Mutating an antibody Fv against a molybdopterin synthase subunit

The target was the molybdopterin synthase sulfur carrier subunit from Alphaproteobacteria.

Target sequence: MTKLLFFGRTRDAAGCGEMDCEIPAAIESVADLRAWIASRDPALGAVLAARDIRVAADQCICVNEGASIRGASEIAFMPPLSGG

Starting Fv, numbered sequentially along each chain: VH: EVQLLESGGGLVQPGGSLRLSCAASGFLVIDDLMSWVRQAPGKGLEWVSSIIGSEATTYYADSVKGRFTISRDNSKNTLYLQMNSLRAEDTAVYYCARHKAGSSDKNETPVVWGQGTTVTVSS VL: QAVLTQPASLSASPGASASLTCTLRSGESIRGFWVYWYQQKPGSPPQYLLRYHSDSAKQQGSGVPSRFSGSKDASANAGILLISGLQSEDEADYYCMIYLDSGEVFGGGTKLTVL

Folding the sequences together gives this model.
């Protein structure tokens, strides 16, 4: 069981700030995860596909789409911070 | 107000073609997930096809792959379904639907349906 | 075997409650899905009622009475539409839906009769 966390505009797209999911073992990378979410929620998937949405697995920023999320307890989706 | 109006249905022989249209107002078709869903007489709802995103990513039910093509014209804010090689089992009311990405507003309706257009495939 | 299974019919008395089930047969847990519910009356298109993921992630459609609510029964691997205080106008067909494999999957529908 993995907790997905959604911040900023990803929270609006998800309709919630967090949800618990059973992520299949075959889903290993950030890229795999985005595709899996899109297959289950295409509208959310389209928002999460934006290049400026960052992913953190257990509070570690994933540096690229090939980064592993295997074994993570929490995975966060975050837009960039606003310049003010 | 979000509104969807389908047209282009009619009577067609097996093997024939039809093009359905769905005119949208109150939102831009490029911004949302747009779908075609059909309902055969006396039967339940069956998803047919969807299109989403600026790159126009398309998805199809297995029963229509290779025969149906979903498209849109963003300048006319209109969704299309080109139906080729029609079969008797394609006889149905065809609905256009819009699926907005999730919203935390409890008073919002993320899914809106049109009134449908009837396709009859018969000799 | 259908991916989402709904009973074909259900009857209940005015003022009672009806619990409409939508069982996921894909081998995946219903807990990971937004379950969408639609009402359809004869001669009309379907209308959105609500969607439910959890008590913290749910959305009621505009103008849909609060006596309609969503839930899940994890042991049955099912989404549930609860209609309390049944009224004669609640007599309709009810469909559940999920997104799966980038498509939309509908249950077969339940005809609710209010006697």
């Amino acid at each position: 069981m993995t907790k997905l966390l959604f911040f900023g505009r990803t929270r609006d797209a998800a309709g919630c700030g967090e949800m618990d999911c059973e992520i299949p073992a075959a889903i290993e990378s950030v890229a795999d995860l985005r595709a899996w979410i899109a297959s289950r929620d295409p509208a959310l998937g389209a928002v999460l596909a934006a290049r400026d949405i960052r992913v953190a697995a257990d509070q570690c920023i994933c540096v690229n789409e090939g980064a592993s999320i295997r074994g993570a307890s929490e995975i966060a989706f975050m837009p960039p911070l606003s310049g003010g | 107000e979000v509104q969807l109006l389908e047209s282009g249905g009619g009577l067609v022989q097996p093997g024939g073609s039809l093009r359905l249209s769905c005119a949208a107002s109150g939102f831009l078709v490029i911004d949302d997930l747009m779908s075609w869903v059909r309902q055969a007489p006396g039967k339940g709802l069956e998803w047919v096809s969807s299109i989403i995103g600026s790159e126009a990513t398309t998805y199809y039910a297995d029963s229509v792959k290779g025969r149906f093509t979903i498209s849109r014209d963003n300048s006319k804010n209109t969704l299309y379904l080109q139906m080729n090689s029609l079969r008797a089992e394609d006889t149905a009311v065809y609905y256009c639907a819009r699926h907005k990405a999730g919203s935390s507003d409890k008073n919002e309706t993320p899914v809106v349906w049109g009134q449908g257009t009837t396709v009859t495939v018969s000799s | 075997q259908a991916v989402l299974t709904q009973p074909a019919s259900l009857s209940a008395s005015p003022g009672a409650s009806a619990s409409l089930t939508c069982t996921l047969r894909s081998g995946e847990s219903i807990r990971g899905f937004w379950v969408y519910w639609y009402q359809q009356k004869p001669g009309s298109p379907p209308q959105y009622l609500l969607r439910y993921h959890s008590d913290s992630a749910k959305q009621q459609g505009s103008g849909v009475p609060s006596r309609f609510s969503g839930s899940k029964d994890a042991s049955a691997n099912a989404g549930i539409l609860l209609i309390s205080g049944l009224q004669s106008e609640d007599e309709a067909d009810y469909y559940c839906m999920i997104y799966l494999d980038s498509g939309e999957v509908f249950g077969g529908g339940t005809k609710l009769t209010v006697l």

All structures here were modeled, and every effect on binding is a prediction rather than a measurement.

Step 1 made heavy-chain G102A in CDR-H3, where the glycine had shared a backbone hydrogen bond with target A13. Once the mutation was introduced, the predicted interaction stayed about the same, and the starting Fv remained the parent sequence. Alanine kept the bond, and its methyl group apparently added little.

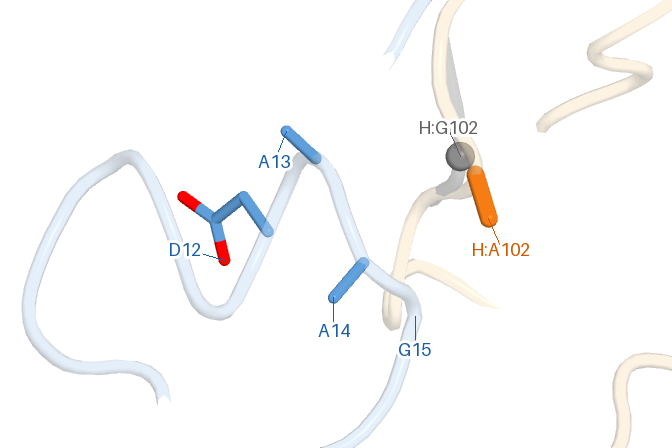
Heavy-chain G102A near target D12 and A13, with the old side chain gray, the new one orange and the target blue. Throughout, dashed lines are the polar contacts of just the one model drawn; only those that persist from model to model count as bonds in the text.

Step 2 combined heavy-chain I52L and G102E with light-chain Y99R. The isoleucine had touched target A46, the glycine A13, and the tyrosine R40, D41 and P42. All told, the variant was predicted to bind far more weakly and was dropped. It could not be placed reliably on the target. An arginine beside target R40 may have been repelled, though any of the mutations could have contributed.

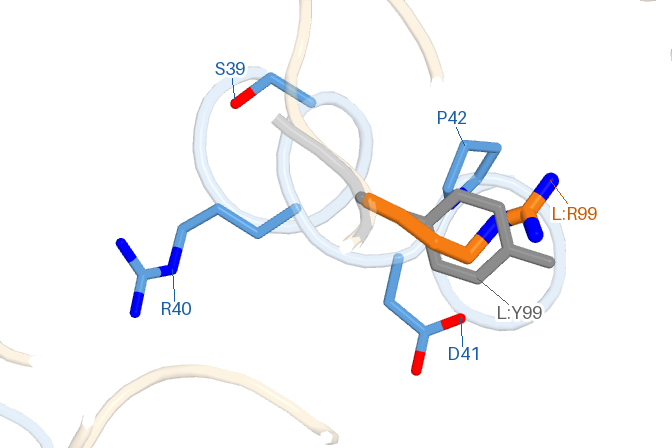
Light-chain Y99R, overlaid on the parent's pose, near target R40, D41 and P42.

Step 3 made heavy-chain L33G and light-chain F33I and Y99H. The leucine had rested on target P42, the phenylalanine on R40, and the tyrosine across both and D41. For this variant, predicted binding deteriorated sharply, and the parent sequence stood. No dependable binding position emerged, perhaps because shrinking all three side chains removed too much packing from one patch.

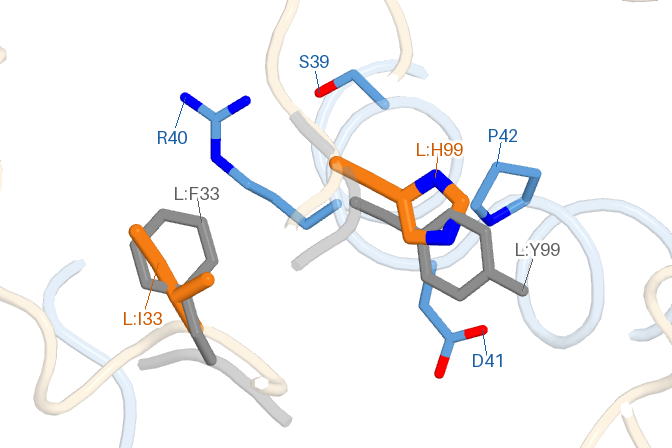
Light-chain Y99H and F33I near target R40, D41 and P42.

Step 4 made light-chain W34S, S56T and Y99N. The tryptophan had covered target G15 and C16, the serine had grazed C16 and E18, and the tyrosine had spanned R40 to P42. Once these were introduced, the modeled interaction weakened greatly, and they were discarded. The new contacts were uncertain, but small polar residues seemed poor substitutes for two broad rings.

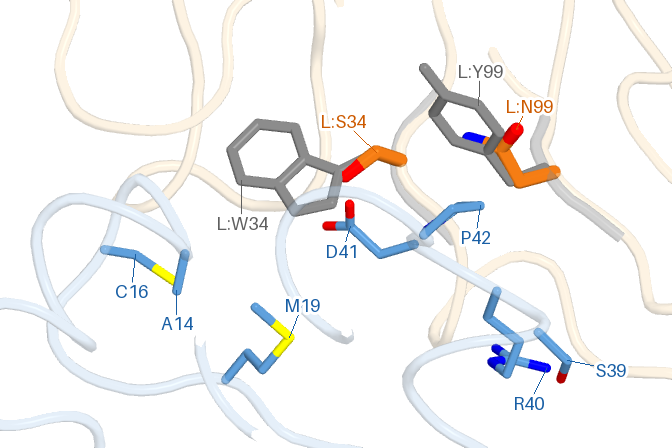
Light-chain Y99N and W34S, overlaid on the parent's pose, near target C16, M19, R40 and P42.

Step 5 joined heavy-chain G53N with light-chain H53Y and Y99F. The glycine had lacked a lasting contact, the histidine had lain against target M19, and the tyrosine against R40 to P42. All told, the variant was predicted to bind more strongly and became the parent sequence. Light-chain Y53 kept target M19 and added a hydrogen bond to the D20 backbone, plausibly through its far-reaching hydroxyl. Light-chain F99 retained target R40 and P42 but not D41. Heavy-chain N53 made no lasting contact, while heavy-chain D31 now met target A46. The new bond may have helped, but no mutation was tested alone.

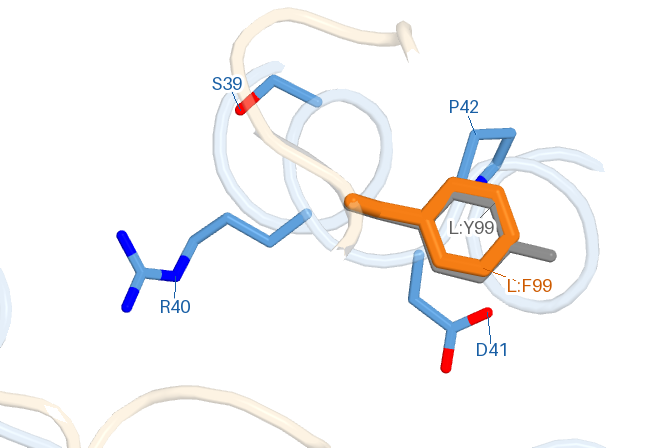
Light-chain Y99F near target R40, D41 and P42.

Step 6 made heavy-chain I52D and light-chain Y53I and L100H. The isoleucine had contacted target P42 and A46, the tyrosine M19 and D20, and the leucine, faintly, S39. For this variant, predicted binding fell steeply, and it was set aside. Its placement was unresolved. A charge against a nonpolar patch and the loss of the tyrosine hydroxyl were both plausible costs.

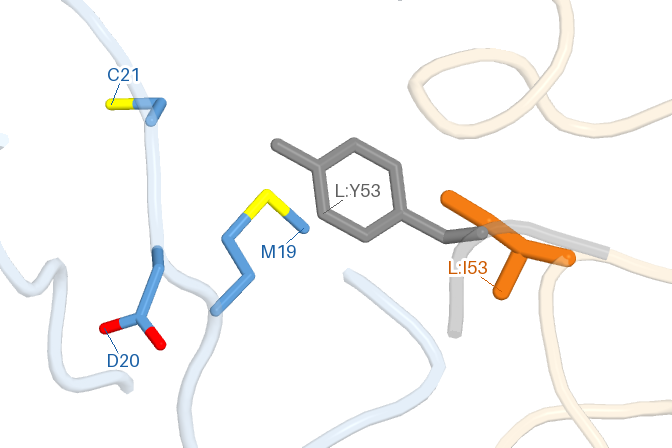
Light-chain Y53I near target M19, D20 and C21.

Step 7 combined heavy-chain D105S, at a site without stable target contact, with light-chain F33Y and Y53H. The phenylalanine had touched target R40, and the tyrosine M19 and D20. Once these were introduced, the predicted interaction weakened, and the parent sequence was kept. Light-chain Y33 gained a hydrogen bond to target R40, while light-chain H53 kept M19 but lost the D20 bond. That loss may have outweighed the gain.

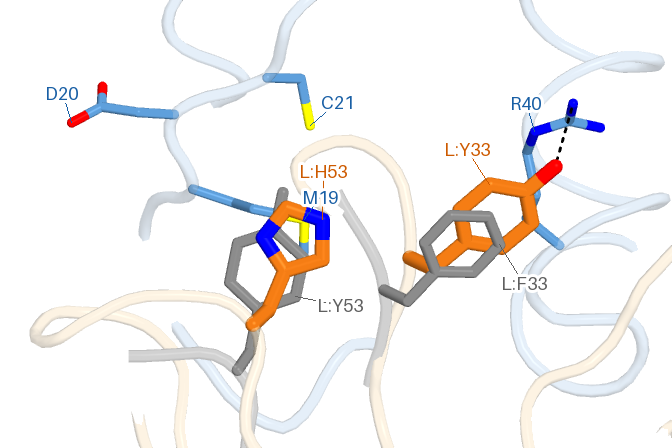
Light-chain Y53H and F33Y near target M19, D20 and R40.

Step 8 repeated heavy-chain D105S alongside light-chain Y53F and F99Y. The tyrosine had engaged target M19 and D20, and the phenylalanine R40 and P42. All told, the variant bound more weakly in the prediction and was not retained. Light-chain Y99 regained target D41, and light-chain F53 kept M19 without bonding to D20. This again suggested that the hydroxyl at position 53 mattered, although steps 7 and 8 also shared D105S.

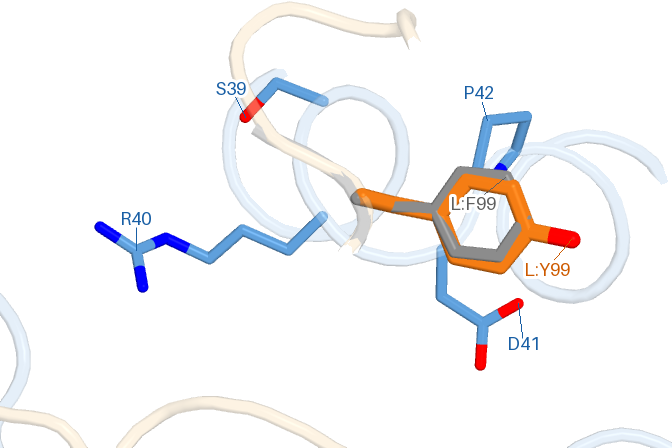
Light-chain F99Y near target R40, D41 and P42.

Step 9 made heavy-chain S103N and light-chain R51F and Y53A. The serine had brushed target D12 and A13, the framework arginine had skirted A13 to G15 and D41, and the tyrosine had held M19 and D20. For this variant, computed binding deteriorated greatly, and it was dropped. No reliable complex emerged. Alanine was presumably too short to replace the tyrosine, and the framework change may have added to the cost.

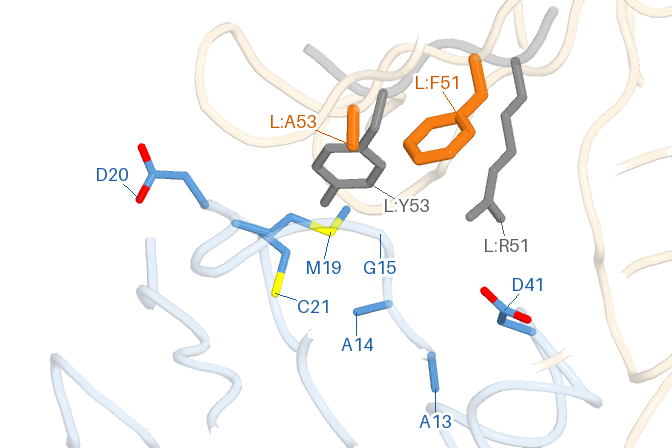
Light-chain Y53A and R51F near target A14, M19, D20 and D41.

Step 10 combined heavy-chain S103K with light-chain Y53M and A57W. The serine had lightly touched target D12 and A13, the tyrosine had met M19 and D20, and the alanine had sat against C16. Once these were introduced, the modeled interaction became far weaker, and the parent sequence stood. The binding geometry was uncertain, though tryptophan may have been too bulky for the alanine's space.

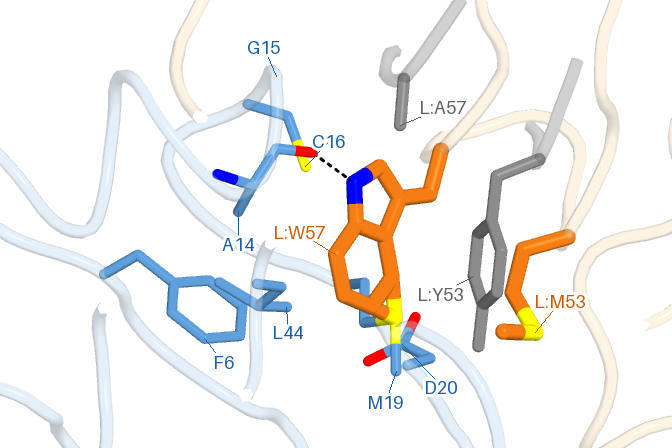
Light-chain A57W and Y53M near target C16, M19 and D20.

Step 11 made heavy-chain D105P and light-chain R51E and F99L. The aspartate had lacked a steady partner, the arginine had grazed target A13 to G15 and D41, and the phenylalanine had covered R40 and P42. All told, the variant was predicted to bind much more weakly and was discarded. It found no convincing position. Possible causes included an acid near target D41, the missing ring and a proline reshaping CDR-H3.

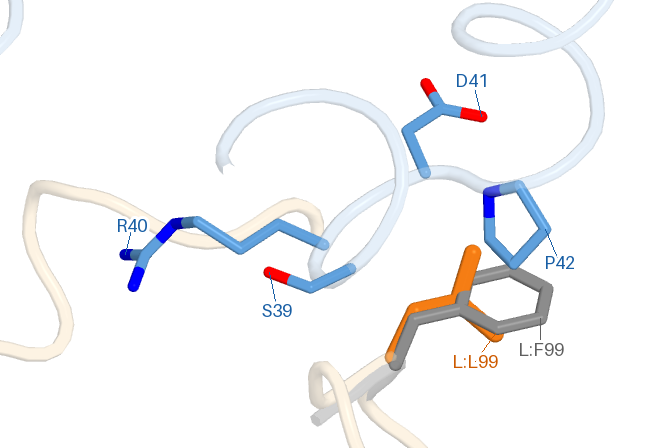
Light-chain F99L, overlaid on the parent's pose, near target R40, D41 and P42.

Step 12 joined heavy-chain D31E with light-chain G32N and F33Y. The aspartate had touched target A46 and V47, the glycine's backbone had bonded to R40, and the phenylalanine had leaned on R40. For this variant, predicted binding improved greatly, and it became the parent sequence. Light-chain N32 kept the bond to target R40, packed against E22 and W36, and hydrogen-bonded to the E22 backbone. The other two mutated residues kept their partners. Light-chain R31 gained contact with target M1 and E22, while light-chain E28 lost its salt bridge to R40. A compact amide filling space left by glycine was a likely contributor, though it was not isolated.

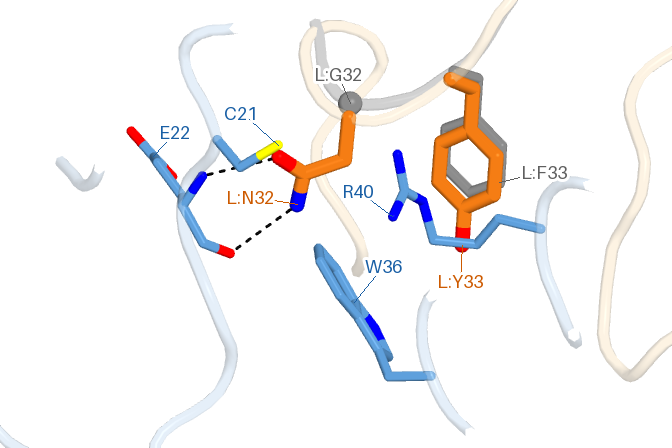
Light-chain G32N and F33Y near target E22, W36 and R40.

Step 13 made heavy-chain I52R and light-chain F99M and S102P. The isoleucine had contacted target P42 and A46, the phenylalanine R40 and P42, and the serine had shared a backbone hydrogen bond with S39. Once these were introduced, the predicted interaction weakened sharply, and none was kept. The contacts could not be resolved. Proline lacks a backbone NH and may have disrupted the S39 bond, while arginine seemed ill suited to a nonpolar patch.

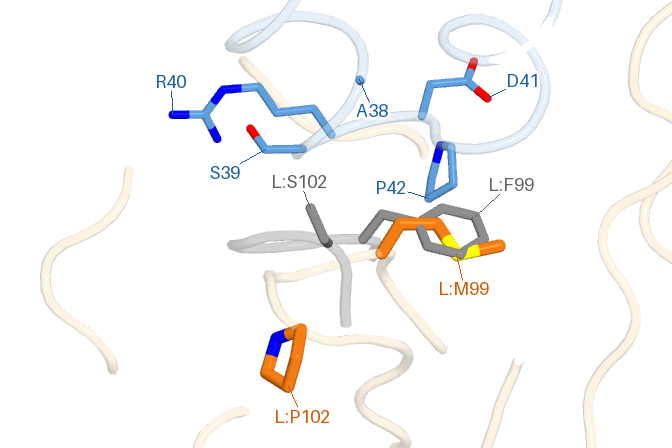
Light-chain F99M and S102P near target S39, R40 and P42.

Step 14 combined heavy-chain Y59H and G102S with light-chain L100V. The old contacts were all faint: tyrosine with target P42, glycine with D12 and A13, and leucine with S39. All told, the variant was predicted to bind about as before, so the parent sequence stayed. Heavy-chain S102 settled against target D12 and A13, heavy-chain H59 lost touch, and light-chain V100 still grazed S39. Target R40 gained a salt bridge from light-chain E28 and a hydrogen bond from light-chain Y33. The contacts did not explain the lack of benefit.

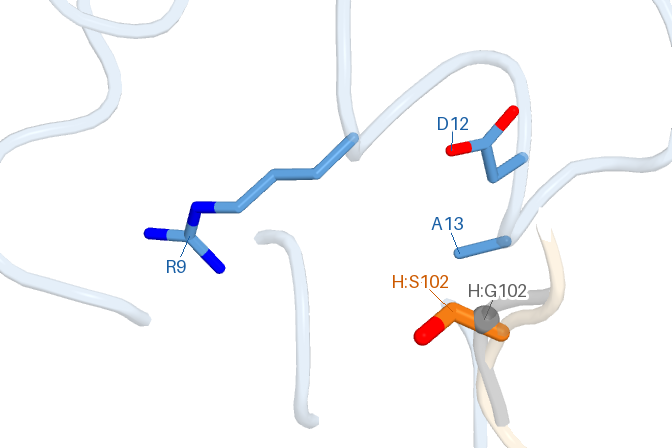
Heavy-chain G102S near target R9, D12 and A13.

Step 15 made light-chain F99W, L100Y and S102L. The phenylalanine had covered target R40 and P42, the leucine had brushed S39, and the serine had bonded to the S39 backbone. For this variant, modeled binding was essentially unchanged, and it was not adopted. All three sites kept those contacts, and light-chain L102 added packing against target A38, S39 and P42. However, heavy-chain E31 lost target A46 and V47, and heavy-chain I52 lost A46, so gains and losses may have canceled.

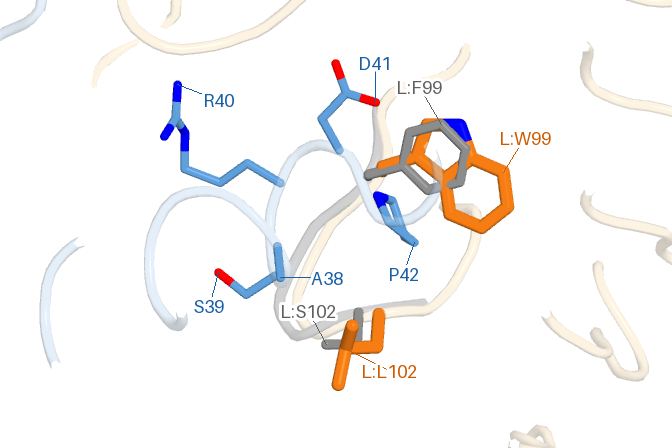
Light-chain F99W and S102L near target A38, S39, R40 and P42.

Step 16 made heavy-chain G102V alone, where the glycine had only skimmed target D12 and A13. Once it was introduced, the predicted interaction strengthened, and the variant became the parent sequence. Valine packed against target R9 and D12, and heavy-chain E31 gained a salt bridge to R9. The branched side chain probably reached surface that alanine and serine had not, although those were tried in different sequence backgrounds.

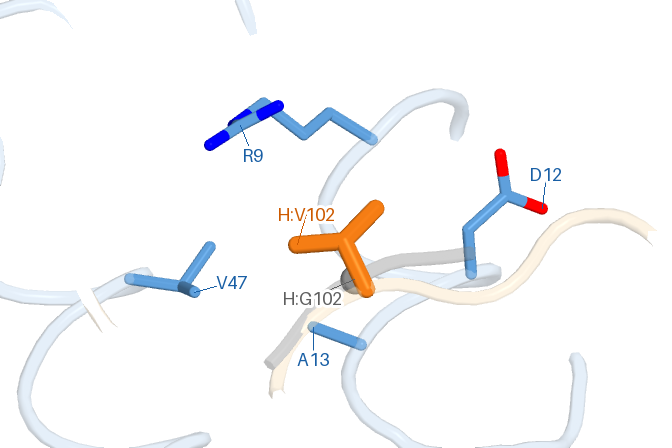
Heavy-chain G102V near target R9, D12, A13 and V47.

Step 17 made light-chain R31K, Y53L and A57Y. The arginine had touched target M1 and formed a salt bridge with E22, the tyrosine had held M19 and D20, and the alanine had met C16. All told, the variant was predicted to bind far more weakly and was dropped. Its orientation was unreliable. As in step 10, losing the tyrosine while crowding target C16 was a possible cause.

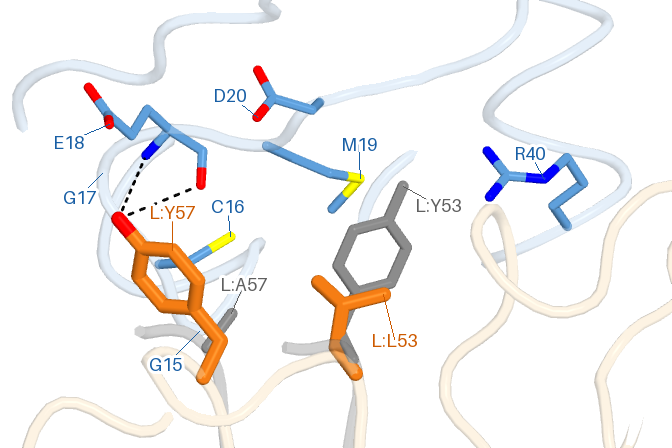
Light-chain A57Y and Y53L near target C16, M19 and D20.

Step 18 combined heavy-chain S104R with light-chain N32Y and L100N. The serine had grazed target D12 and the leucine S39, while the asparagine had engaged E22, W36 and R40. For this variant, predicted binding deteriorated greatly, and the parent sequence stood. Light-chain Y32 still touched target E22 and bonded to R40, but lost W36 and the E22 backbone bond. The other mutated sites stayed marginal. Heavy-chain S103 lost its bond to target D12, and light-chain R31 and W34 lost M1 and G15, respectively. New polar contacts from light-chain R51 to target A14 and D41, and from light-chain D101 to S39, did not compensate. The larger ring may have shifted the whole interface.

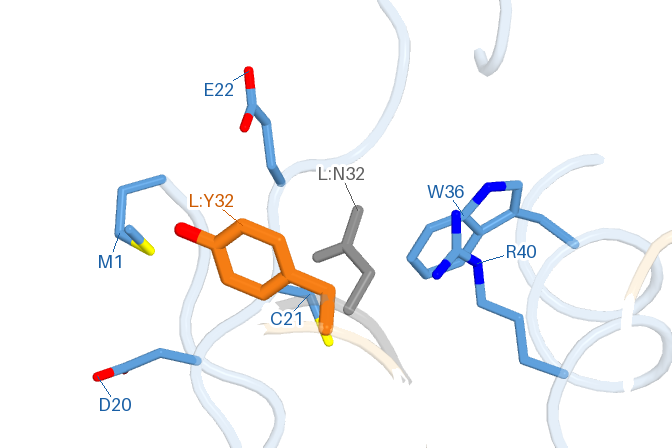
Light-chain N32Y near target E22, W36 and R40.

The best design overall came from step 16. It carried heavy-chain D31E, G53N and G102V with light-chain G32N, F33Y, H53Y and Y99F. It was predicted to bind far more strongly than the starting Fv, and its interface was modeled with confidence.

Final sequence: VH: EVQLLESGGGLVQPGGSLRLSCAASGFLVIEDLMSWVRQAPGKGLEWVSSIINSEATTYYADSVKGRFTISRDNSKNTLYLQMNSLRAEDTAVYYCARHKAVSSDKNETPVVWGQGTTVTVSS VL: QAVLTQPASLSASPGASASLTCTLRSGESIRNYWVYWYQQKPGSPPQYLLRYYSDSAKQQGSGVPSRFSGSKDASANAGILLISGLQSEDEADYYCMIFLDSGEVFGGGTKLTVL

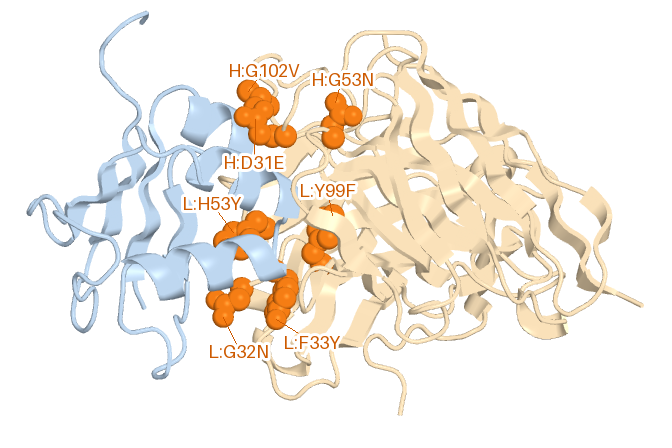
The whole final complex, with the target pale blue, the binder pale orange and the side chains that differ from the start as orange spheres.

The predictions favored a large aromatic ring at light-chain 99 over target R40 and P42. Phenylalanine was carried forward, and tyrosine and tryptophan also fitted. Around it, light-chain Y33 lay against target R40, nonpolar heavy-chain L33 and I52 covered the P42 and A46 patch, and the backbones of light-chain 101 and 102 bonded to target S39. The models also favored residues that both packed and hydrogen-bonded to the target's backbone: light-chain Y53 at M19 and D20, and light-chain N32 at E22 and W36. Light-chain W34 and the small A57 covered target G15, C16 and M19. A branched valine suited heavy-chain 102, and salt bridges linked heavy-chain E31 to target R9 and light-chain R31 to target E22.

The predictions disfavored variants with smaller or nonaromatic residues at light-chain 99, any tested replacement of light-chain Y53, bulky rings at light-chain 32 or 57, proline at light-chain 102, or a charge at heavy-chain 52. These cautions all came from combined mutations, and heavy-chain G102V was the only predicted gain traced to a single change.